Researcher: What surface does this minibinder cover on its target, a chalcone isomerase domain-containing protein from Chryseobacterium?

The target is: MKNVFMLALIFCASFCFAQKEDLKKTIKEESIGGSLDFTKTIEEKYSSAPFIRFGDILYNKKDFAILFWGAKVKHLGIESLDEAIKLWEEIHKKKLTKSENKALKTGFETKFE

The starting binder, 79 residues long, is: ESYEAFFLMLSEMLAFYARNPRAFIDFLRQSEENRALMRKALQEYLRREQRSGRPLTPEEKKIFEELYEHLDAADAADQ

A model of the two together, with the target as the first chain:
Amino acid sequence: MKNVFMLALIFCASFCFAQKEDLKKTIKEESIGGSLDFTKTIEEKYSSAPFIRFGDILYNKKDFAILFWGAKVKHLGIESLDEAIKLWEEIHKKKLTKSENKALKTGFETKFE
Amino acid sequence: ESYEAFFLMLSEMLAFYARNPRAFIDFLRQSEENRALMRKALQEYLRREQRSGRPLTPEEKKIFEELYEHLDAADAADQ
């Protein structure tokens, strides 16, 4: 029996799973000290400012770095806020505080177009 | 892709407060770290104005007074 449709579905699922796991691996590797660690970038870019305005909300620089991380992982292909939260907490080995969670959510859900 | 972030320079701080004091009240209530950041910003603003030789306007003095009241209220709420 030739089941080209079944083989195509298996290849598509395996490719999507591998792409998803490669994405998460990259994010884990780059979030602390790498290209997805925005703490240094935010501090350097806004060194003369005590805090950052985004929309009508003020953020300290630590929370804004989390906001920017949330926006970036959404752009890279993380599909849900729950997934982004779990990933962040796994990477940093701590639970998000209320303000950190709000910043991550804002970044993840903001449409940048 | 582009991400727009607006940083609030010290020169813009008091004008933004005048338009949206709630943003400041909410920020101060989030944490002691945020209150420390605000106190530092207010002190730096004063230093820069004193260097320029320009006194605070009555409007600026009122905003300073209000921000210190909000700082004290947020500190009290945390106790």
């Amino acid at each position: 029996m030739k089941n080209v449709f079944m083989l195509a579905l298996i290849f598509c699922a395996s490719f999507c799973f591998a792409q998803k796991e490669d994405l998460k691996k990259t994010i884990k590797e780059e979030s602390i000290g790498g290209s997805l660690d925005f703490t240094k970038t935010i501090e350097e870019k806004y060194s003369s400012a005590p805090f950052i305005r985004f929309g009508d909300i003020l953020y300290n620089k630590k929370d804004f770095a989390i906001l920017f991380w949330g926006a970036k992982v959404k752009h890279l292909g993380i599909e849900s806020l729950d997934e982004a939260i779990k990933l962040w907490e796994e990477i940093h080995k701590k639970k998000l505080t209320k303000s950190e969670n709000k910043a991550l959510k804002t970044g993840f859900e903001t449409k940048f177009e | 892709e582009s991400y727009e972030a607006f940083f609030l320079m010290l020169s813009e701080m008091l004008a933004f407060y005048a338009r949206n004091p709630r943003a400041f009240i909410d920020f101060l209530r989030q944490s002691e770290e945020n209150r420390a950041l605000m106190r530092k910003a207010l002190q730096e603003y004063l230093r820069r104005e004193q260097r320029s030789g320009r006194p605070l306007t009555p409007e600026e003095k009122k905003i300073f007074e209000e921000l210190y009241e909000h700082l004290d209220a947020a500190d009290a709420a945390d106790q």

Modeller: It covers short strands and nearby loops and helices, where aromatic and aliphatic side chains mix with polar ones. All structures and binding effects here come from computed models of the complex, not from measurement. Each round mutates the parent, the best binder so far, and is compared with it.

Researcher: What do p.Ser2Asn, p.Ala5Ile and p.Ala23Ile do?

Modeller: The predicted effect is positive, and all three are carried forward. On the binder's strand, Ala5 meets target Phe64, while Ile5 also reaches target Phe54. In helix 2, Ile23 rests against target Asp56 and Leu58, which alanine only grazes. Position 2 has no stable contact either way, but binder Leu8 gains a backbone hydrogen bond with target Phe51. The larger side chains plausibly fill space, though no mutation is isolated.

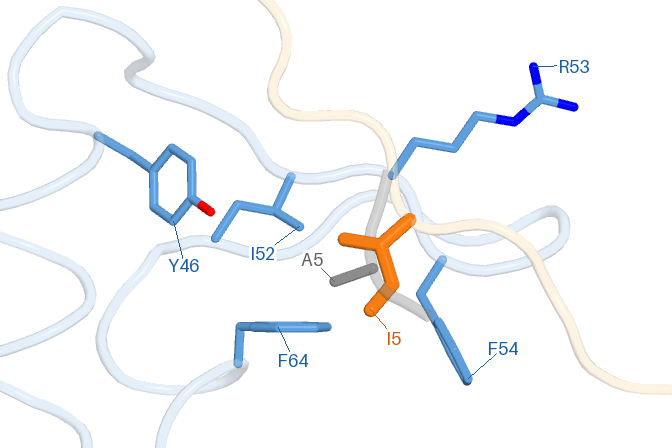
The site of p.Ala5Ile, with the old side chain gray, the new one orange, and target residues including Phe54 and Phe64 blue. Each close-up shows one of several predicted models, with close polar atoms joined by dashes; the text goes by what most predictions agree on, which may be fewer bonds.

Researcher: What about p.Leu8Ala, p.Ile23Thr and p.Met38Leu?

Modeller: They are predicted to be severely damaging, so the parent stays. Its Leu8 and Met38 contact target Phe51, and its Ile23 covers target Asp56 and Leu58. The variant cannot be placed reliably, so lost hydrophobic coverage is only a possible reason.

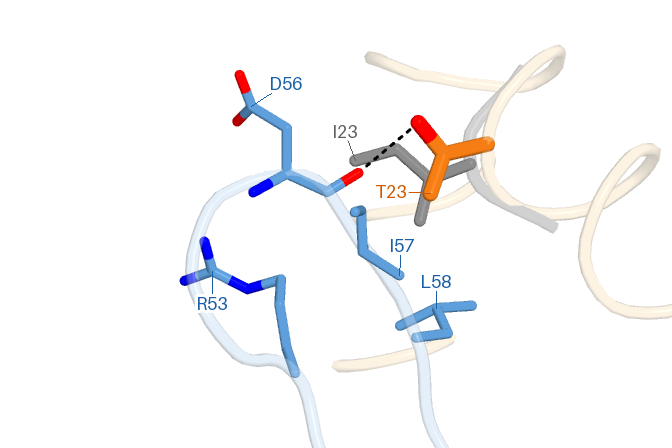
The site of p.Ile23Thr, with target Asp56 and Leu58.

Researcher: And p.Tyr3Ile with p.Leu10Thr?

Modeller: The pair comes out level in the prediction and is not kept. Binder Tyr3 contacts target Phe54 and Thr110, whereas isoleucine retains only the former. Binder Thr10 merely brushes target Pro50, where leucine rests, but binder Leu37 picks up that proline, perhaps compensating.

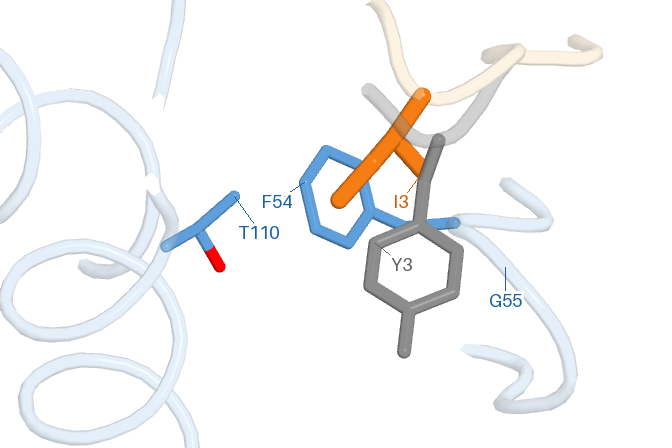
The mutation p.Tyr3Ile beside target Phe54, Gly55 and Thr110.

Researcher: How do p.Phe6Tyr, p.Leu10Gln and p.Phe24Tyr fare?

Modeller: They come out far behind in the prediction. Binder Tyr6 keeps the backbone hydrogen bond with target Arg53 but loses phenylalanine's packing there. Binder Gln10 trades contact with target Pro50 for a backbone bond with target Ser48, while position 24 still meets target Leu58. Binder Met13 and Leu37 both leave target Phe51, and uncovering that ring may contribute.

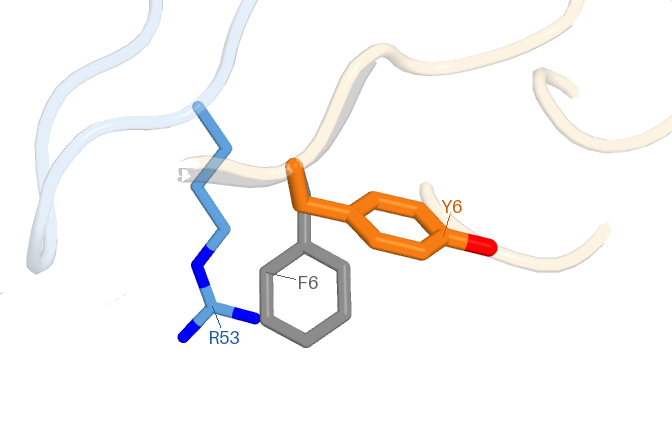
The mutation p.Phe6Tyr beside target Arg53.

Researcher: What happens with p.Ile5Met, p.Phe24Met and p.Leu37Ile?

Modeller: They are predicted to be tolerated, without displacing the parent. Position 5 still meets target Phe54 and Phe64, position 24 target Leu58, and position 37 target Phe51 and Asn60. These sites appear to allow some variation in hydrophobic shape.

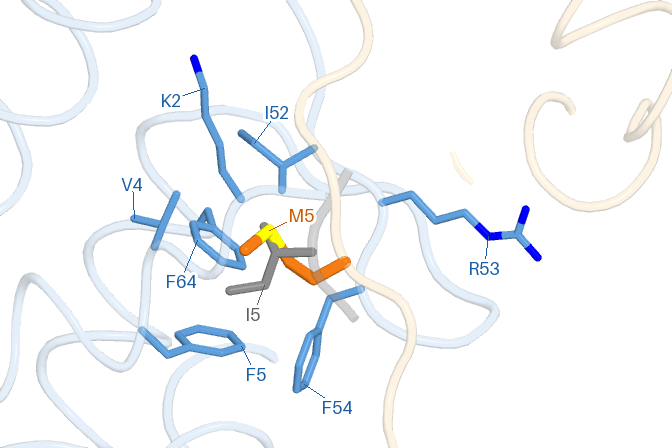
The site of p.Ile5Met, with target Ile52, Phe54 and Phe64.

Researcher: What about p.Tyr3Lys, p.Glu4Ser and p.Asn34Arg?

Modeller: The predicted effect is strongly negative, with no dependable model of the complex. In the parent, Tyr3 contacts target Phe54 and Thr110, Glu4 lies loosely near target Arg53, and Asn34 hydrogen-bonds to target Asn60. Each mutation makes the binder more positive, which might suit a surface bearing Arg53 and Lys62 poorly.

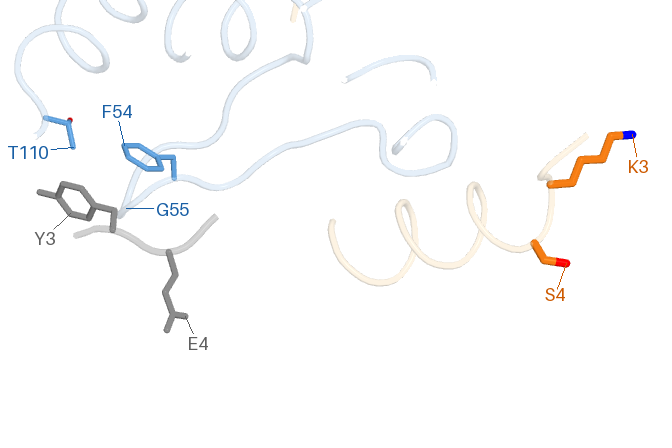
The mutations p.Tyr3Lys and p.Glu4Ser laid onto the parent's pose, with target Phe54, Gly55 and Thr110.

Researcher: And p.Ile5Leu, p.Phe7Leu and p.Phe27Ile?

Modeller: This round is predicted to be highly damaging, and the binder's placement becomes uncertain. The parent's Ile5 meets target Phe54 and Phe64, its Phe7 meets target Tyr46 and Ile52, and its Phe27 spans target Phe51, Leu58, Tyr59 and Asn60. All the replacements are hydrophobic, suggesting that size or shape also matters somewhere among these positions.

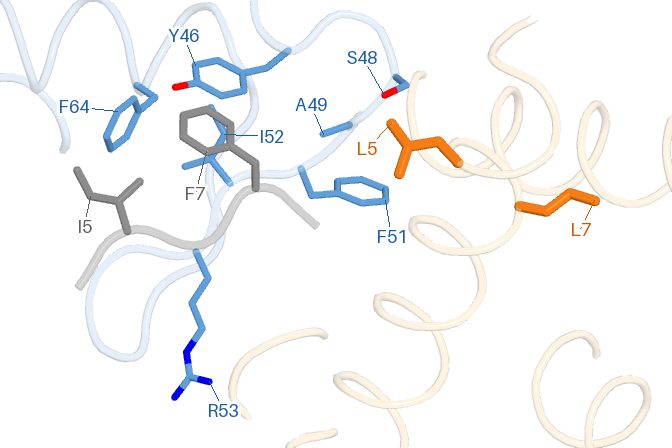
The mutations p.Ile5Leu and p.Phe7Leu laid onto the parent's pose, with target Tyr46, Ile52 and Phe64.

Researcher: What do p.Glu4Tyr and p.Phe7Val do?

Modeller: They come out behind in the prediction. Position 4 only skims the target with either residue. Binder Val7 keeps target Tyr46 but loses target Ile52, and binder Leu8 and Met13 lose their packing against target Phe51. Valine may be too short to seat the strand as phenylalanine does.

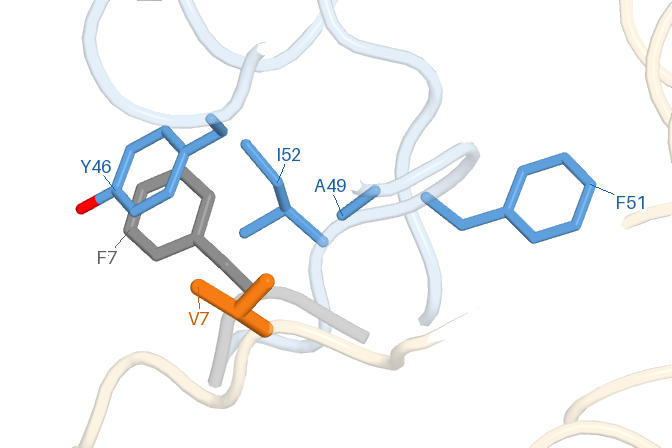
The site of p.Phe7Val, with target Tyr46, Phe51 and Ile52.

Researcher: How about p.Glu1Gln and p.Phe6Glu?

Modeller: The pair is predicted to be advantageous and enters the parent. Binder Glu6 preserves phenylalanine's backbone bond and packing with target Arg53 and adds a salt bridge. Binder Glu4 now also pairs with that arginine and gains a backbone bond with target Gly55. Position 1 has no lasting contact before or after, so charge complementarity is the likelier explanation, although the mutations are not separated.

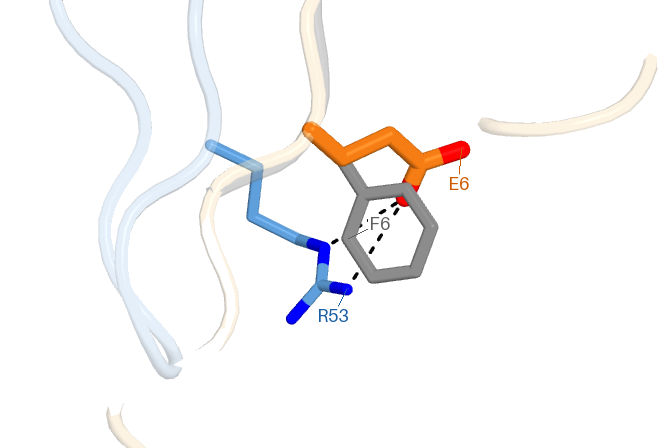
The mutation p.Phe6Glu beside target Arg53.

Researcher: What follows from p.Glu4Pro, p.Phe7Tyr and p.Met13Lys?

Modeller: A large negative effect is predicted. Binder Pro4, with neither a charge nor a backbone NH, loses the salt bridge to target Arg53 and the bond to target Gly55. Binder Tyr7 shifts from target Tyr46 and Ile52 to target Ala49. Binder Lys13 gives up methionine's contact with target Phe51, and binder Leu8 detaches from that residue too.

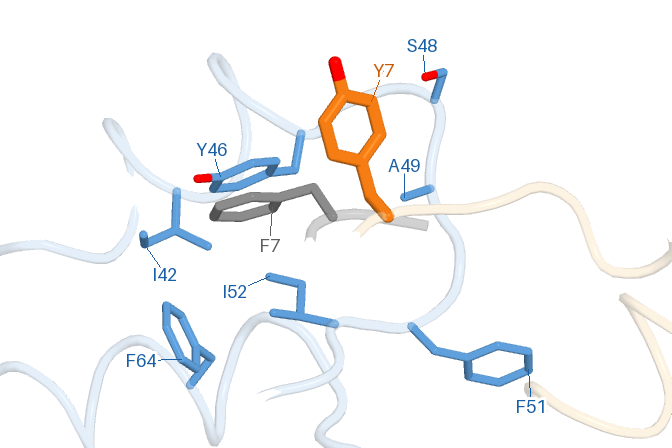
The site of p.Phe7Tyr, with target Tyr46, Ala49 and Ile52.

Researcher: And p.Glu6Met, p.Phe24Tyr and p.Phe27Lys?

Modeller: The variant falls far behind in the prediction, with no trustworthy binding arrangement. Methionine cannot reproduce binder Glu6's salt bridge with target Arg53. The parent's Phe24 and Phe27 both cover target Phe51 and Leu58, where burying a hydroxyl or a charge could be costly.

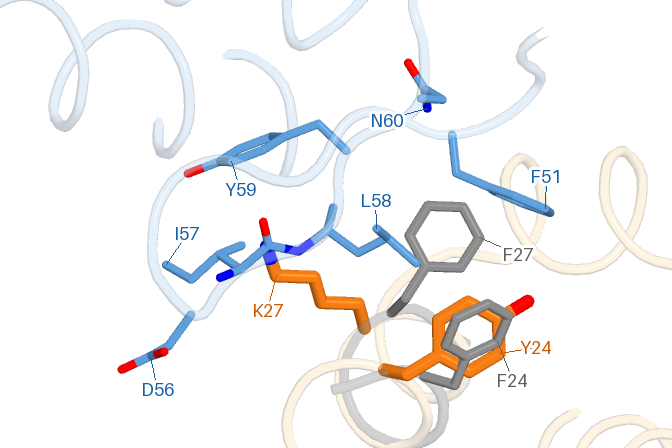
The mutations p.Phe27Lys and p.Phe24Tyr laid onto the parent's pose, with target Phe51, Leu58, Tyr59 and Asn60.

Researcher: What about p.Glu4Ile, p.Phe27Trp and p.Glu33Ala?

Modeller: Together they are predicted to be very damaging. Binder Ile4 keeps its backbone bond but loses the salt bridge to target Arg53, and binder Ala33 loses the one to target Lys62. Binder Trp27 gains a hydrogen bond to target Leu58's backbone while giving up target Asn60. Lost charge pairs, the bulkier ring, or both could be responsible.

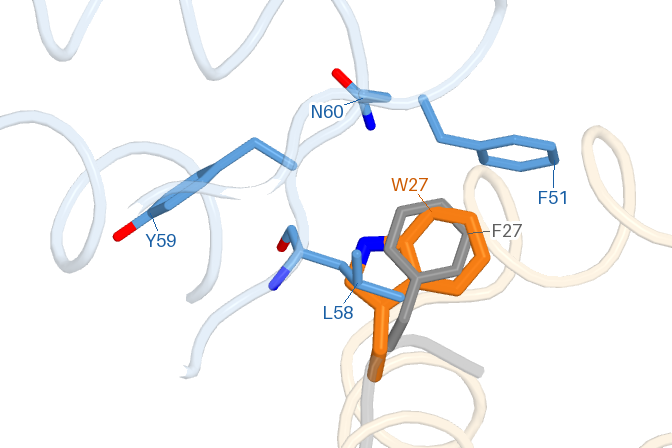
The site of p.Phe27Trp, with target Phe51, Leu58, Tyr59 and Asn60.

Researcher: How do p.Phe7Lys, p.Met9Phe and p.Met38Glu fare?

Modeller: Their predicted effect is sharply negative, leaving the complex unresolved. In the parent, Phe7 meets target Tyr46 and Ile52, Met9 meets target Ser48 and Ala49, and Met38 meets target Phe51. Charges at positions 7 and 38 probably suit those hydrophobic partners badly, while the new ring's role is unclear.

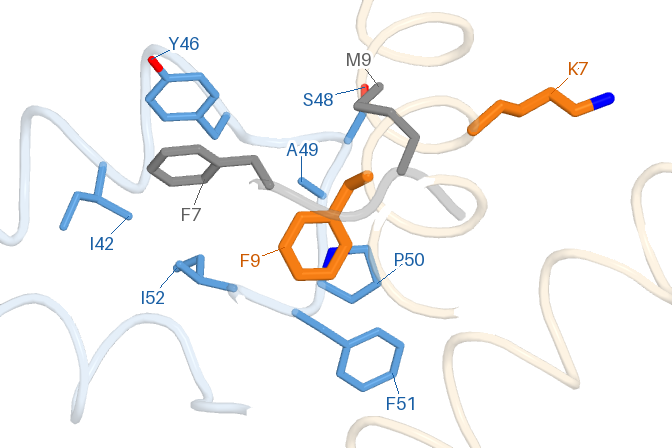
The mutations p.Met9Phe and p.Phe7Lys laid onto the parent's pose, with target Tyr46, Ser48, Ala49 and Ile52.

Researcher: And p.Phe7Leu, p.Phe24Trp and p.Phe27Met?

Modeller: They come out far behind in the prediction, and no reliable placement emerges. The binder loses the Phe7 ring facing target Tyr46 and Ile52. Over target Phe51 and Leu58, position 24 grows while position 27 loses its ring, which may spoil the fit.

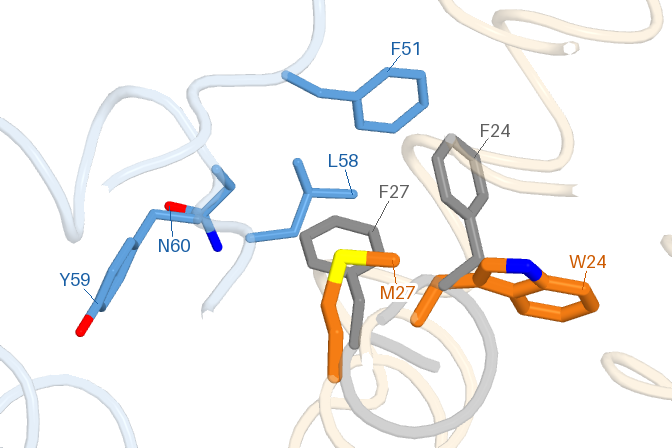
The mutations p.Phe27Met and p.Phe24Trp laid onto the parent's pose, with target Phe51, Leu58, Tyr59 and Asn60.

Researcher: What happens with p.Tyr3Asn, p.Phe16Tyr and p.Ala41Met?

Modeller: This variant comes out ahead in the prediction and becomes the parent. Binder Asn3 keeps the hydrogen bond to target Lys111's backbone, while its packing moves from target Thr110 and Lys111 to target Phe54. In helix 1, Tyr16 replaces packing against target Arg53 with a hydrogen bond. In helix 3, the longer Met41 retains target Phe51 and reaches target Pro50. Any of these could contribute.

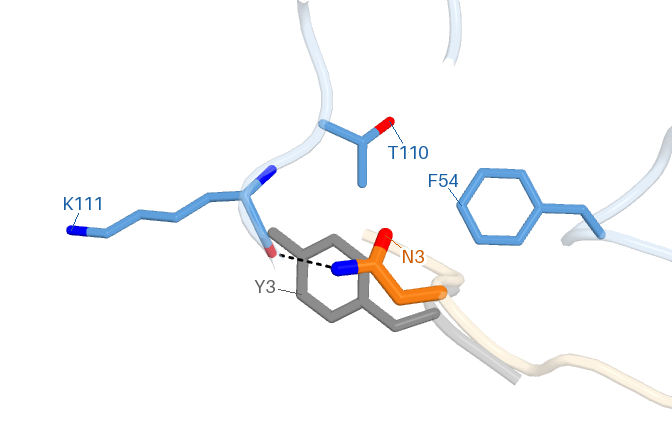
The site of p.Tyr3Asn, with target Phe54, Thr110 and Lys111.

Researcher: What about p.Leu8Ile, p.Gln50Lys and p.Arg54Ile?

Modeller: The predicted effect is neutral, so the parent stands. Binder Ile8 keeps leucine's backbone bond and packing with target Phe51, consistent with their similar size. Binder positions 50 and 54 make no persistent target contact in either form.

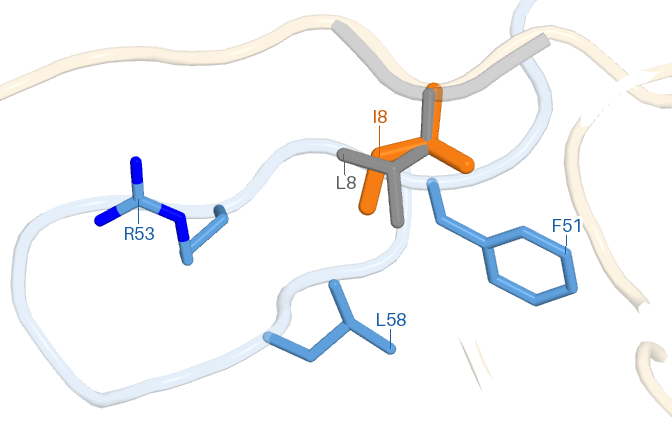
The mutation p.Leu8Ile beside target Phe51, Arg53 and Leu58.

Researcher: Which design is best overall?

Modeller: The one combining p.Glu1Gln, p.Ser2Asn, p.Tyr3Asn, p.Ala5Ile, p.Phe6Glu, p.Phe16Tyr, p.Ala23Ile and p.Ala41Met. It comes out far ahead of the start in the prediction, with a confidently modelled interface.

Its sequence is: QNNEIEFLMLSEMLAYYARNPRIFIDFLRQSEENRALMRKMLQEYLRREQRSGRPLTPEEKKIFEELYEHLDAADAADQ

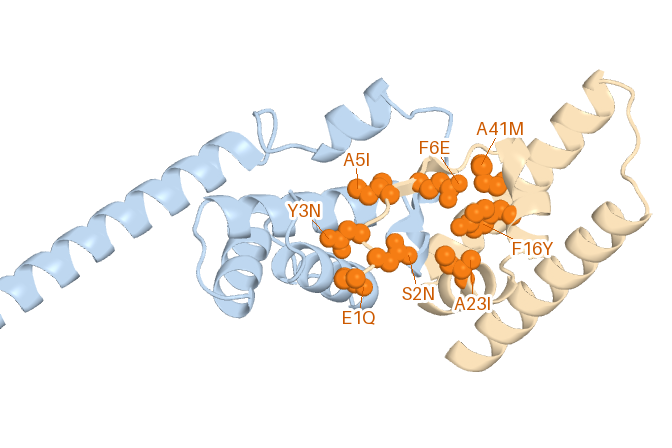
The whole final complex, with the target pale blue, the binder pale orange, and side chains differing from the start as orange spheres.

Researcher: What does this target want from a binder?

Modeller: The predictions favor a strand whose backbone pairs with target Phe51 and Arg53, carrying isoleucine or methionine at position 5, phenylalanine at 7, and leucine or isoleucine at 8. They favor hydrophobic cover over target Phe51 and Leu58, supplied by binder Met13, Ile23, Phe24, Phe27, Leu37, Met38 and Met41. Around that core they favor polar partners: binder Glu4, Glu6 and Tyr16 for target Arg53, binder Glu33 for target Lys62, and binder Asn34 for target Asn60.

They disfavor putting charges into the hydrophobic contacts, removing the salt bridges, and replacing binder Phe7 or Phe27. Every variant lacking either ring falls behind, though always with other mutations alongside, so keeping both is the choice the predictions best support.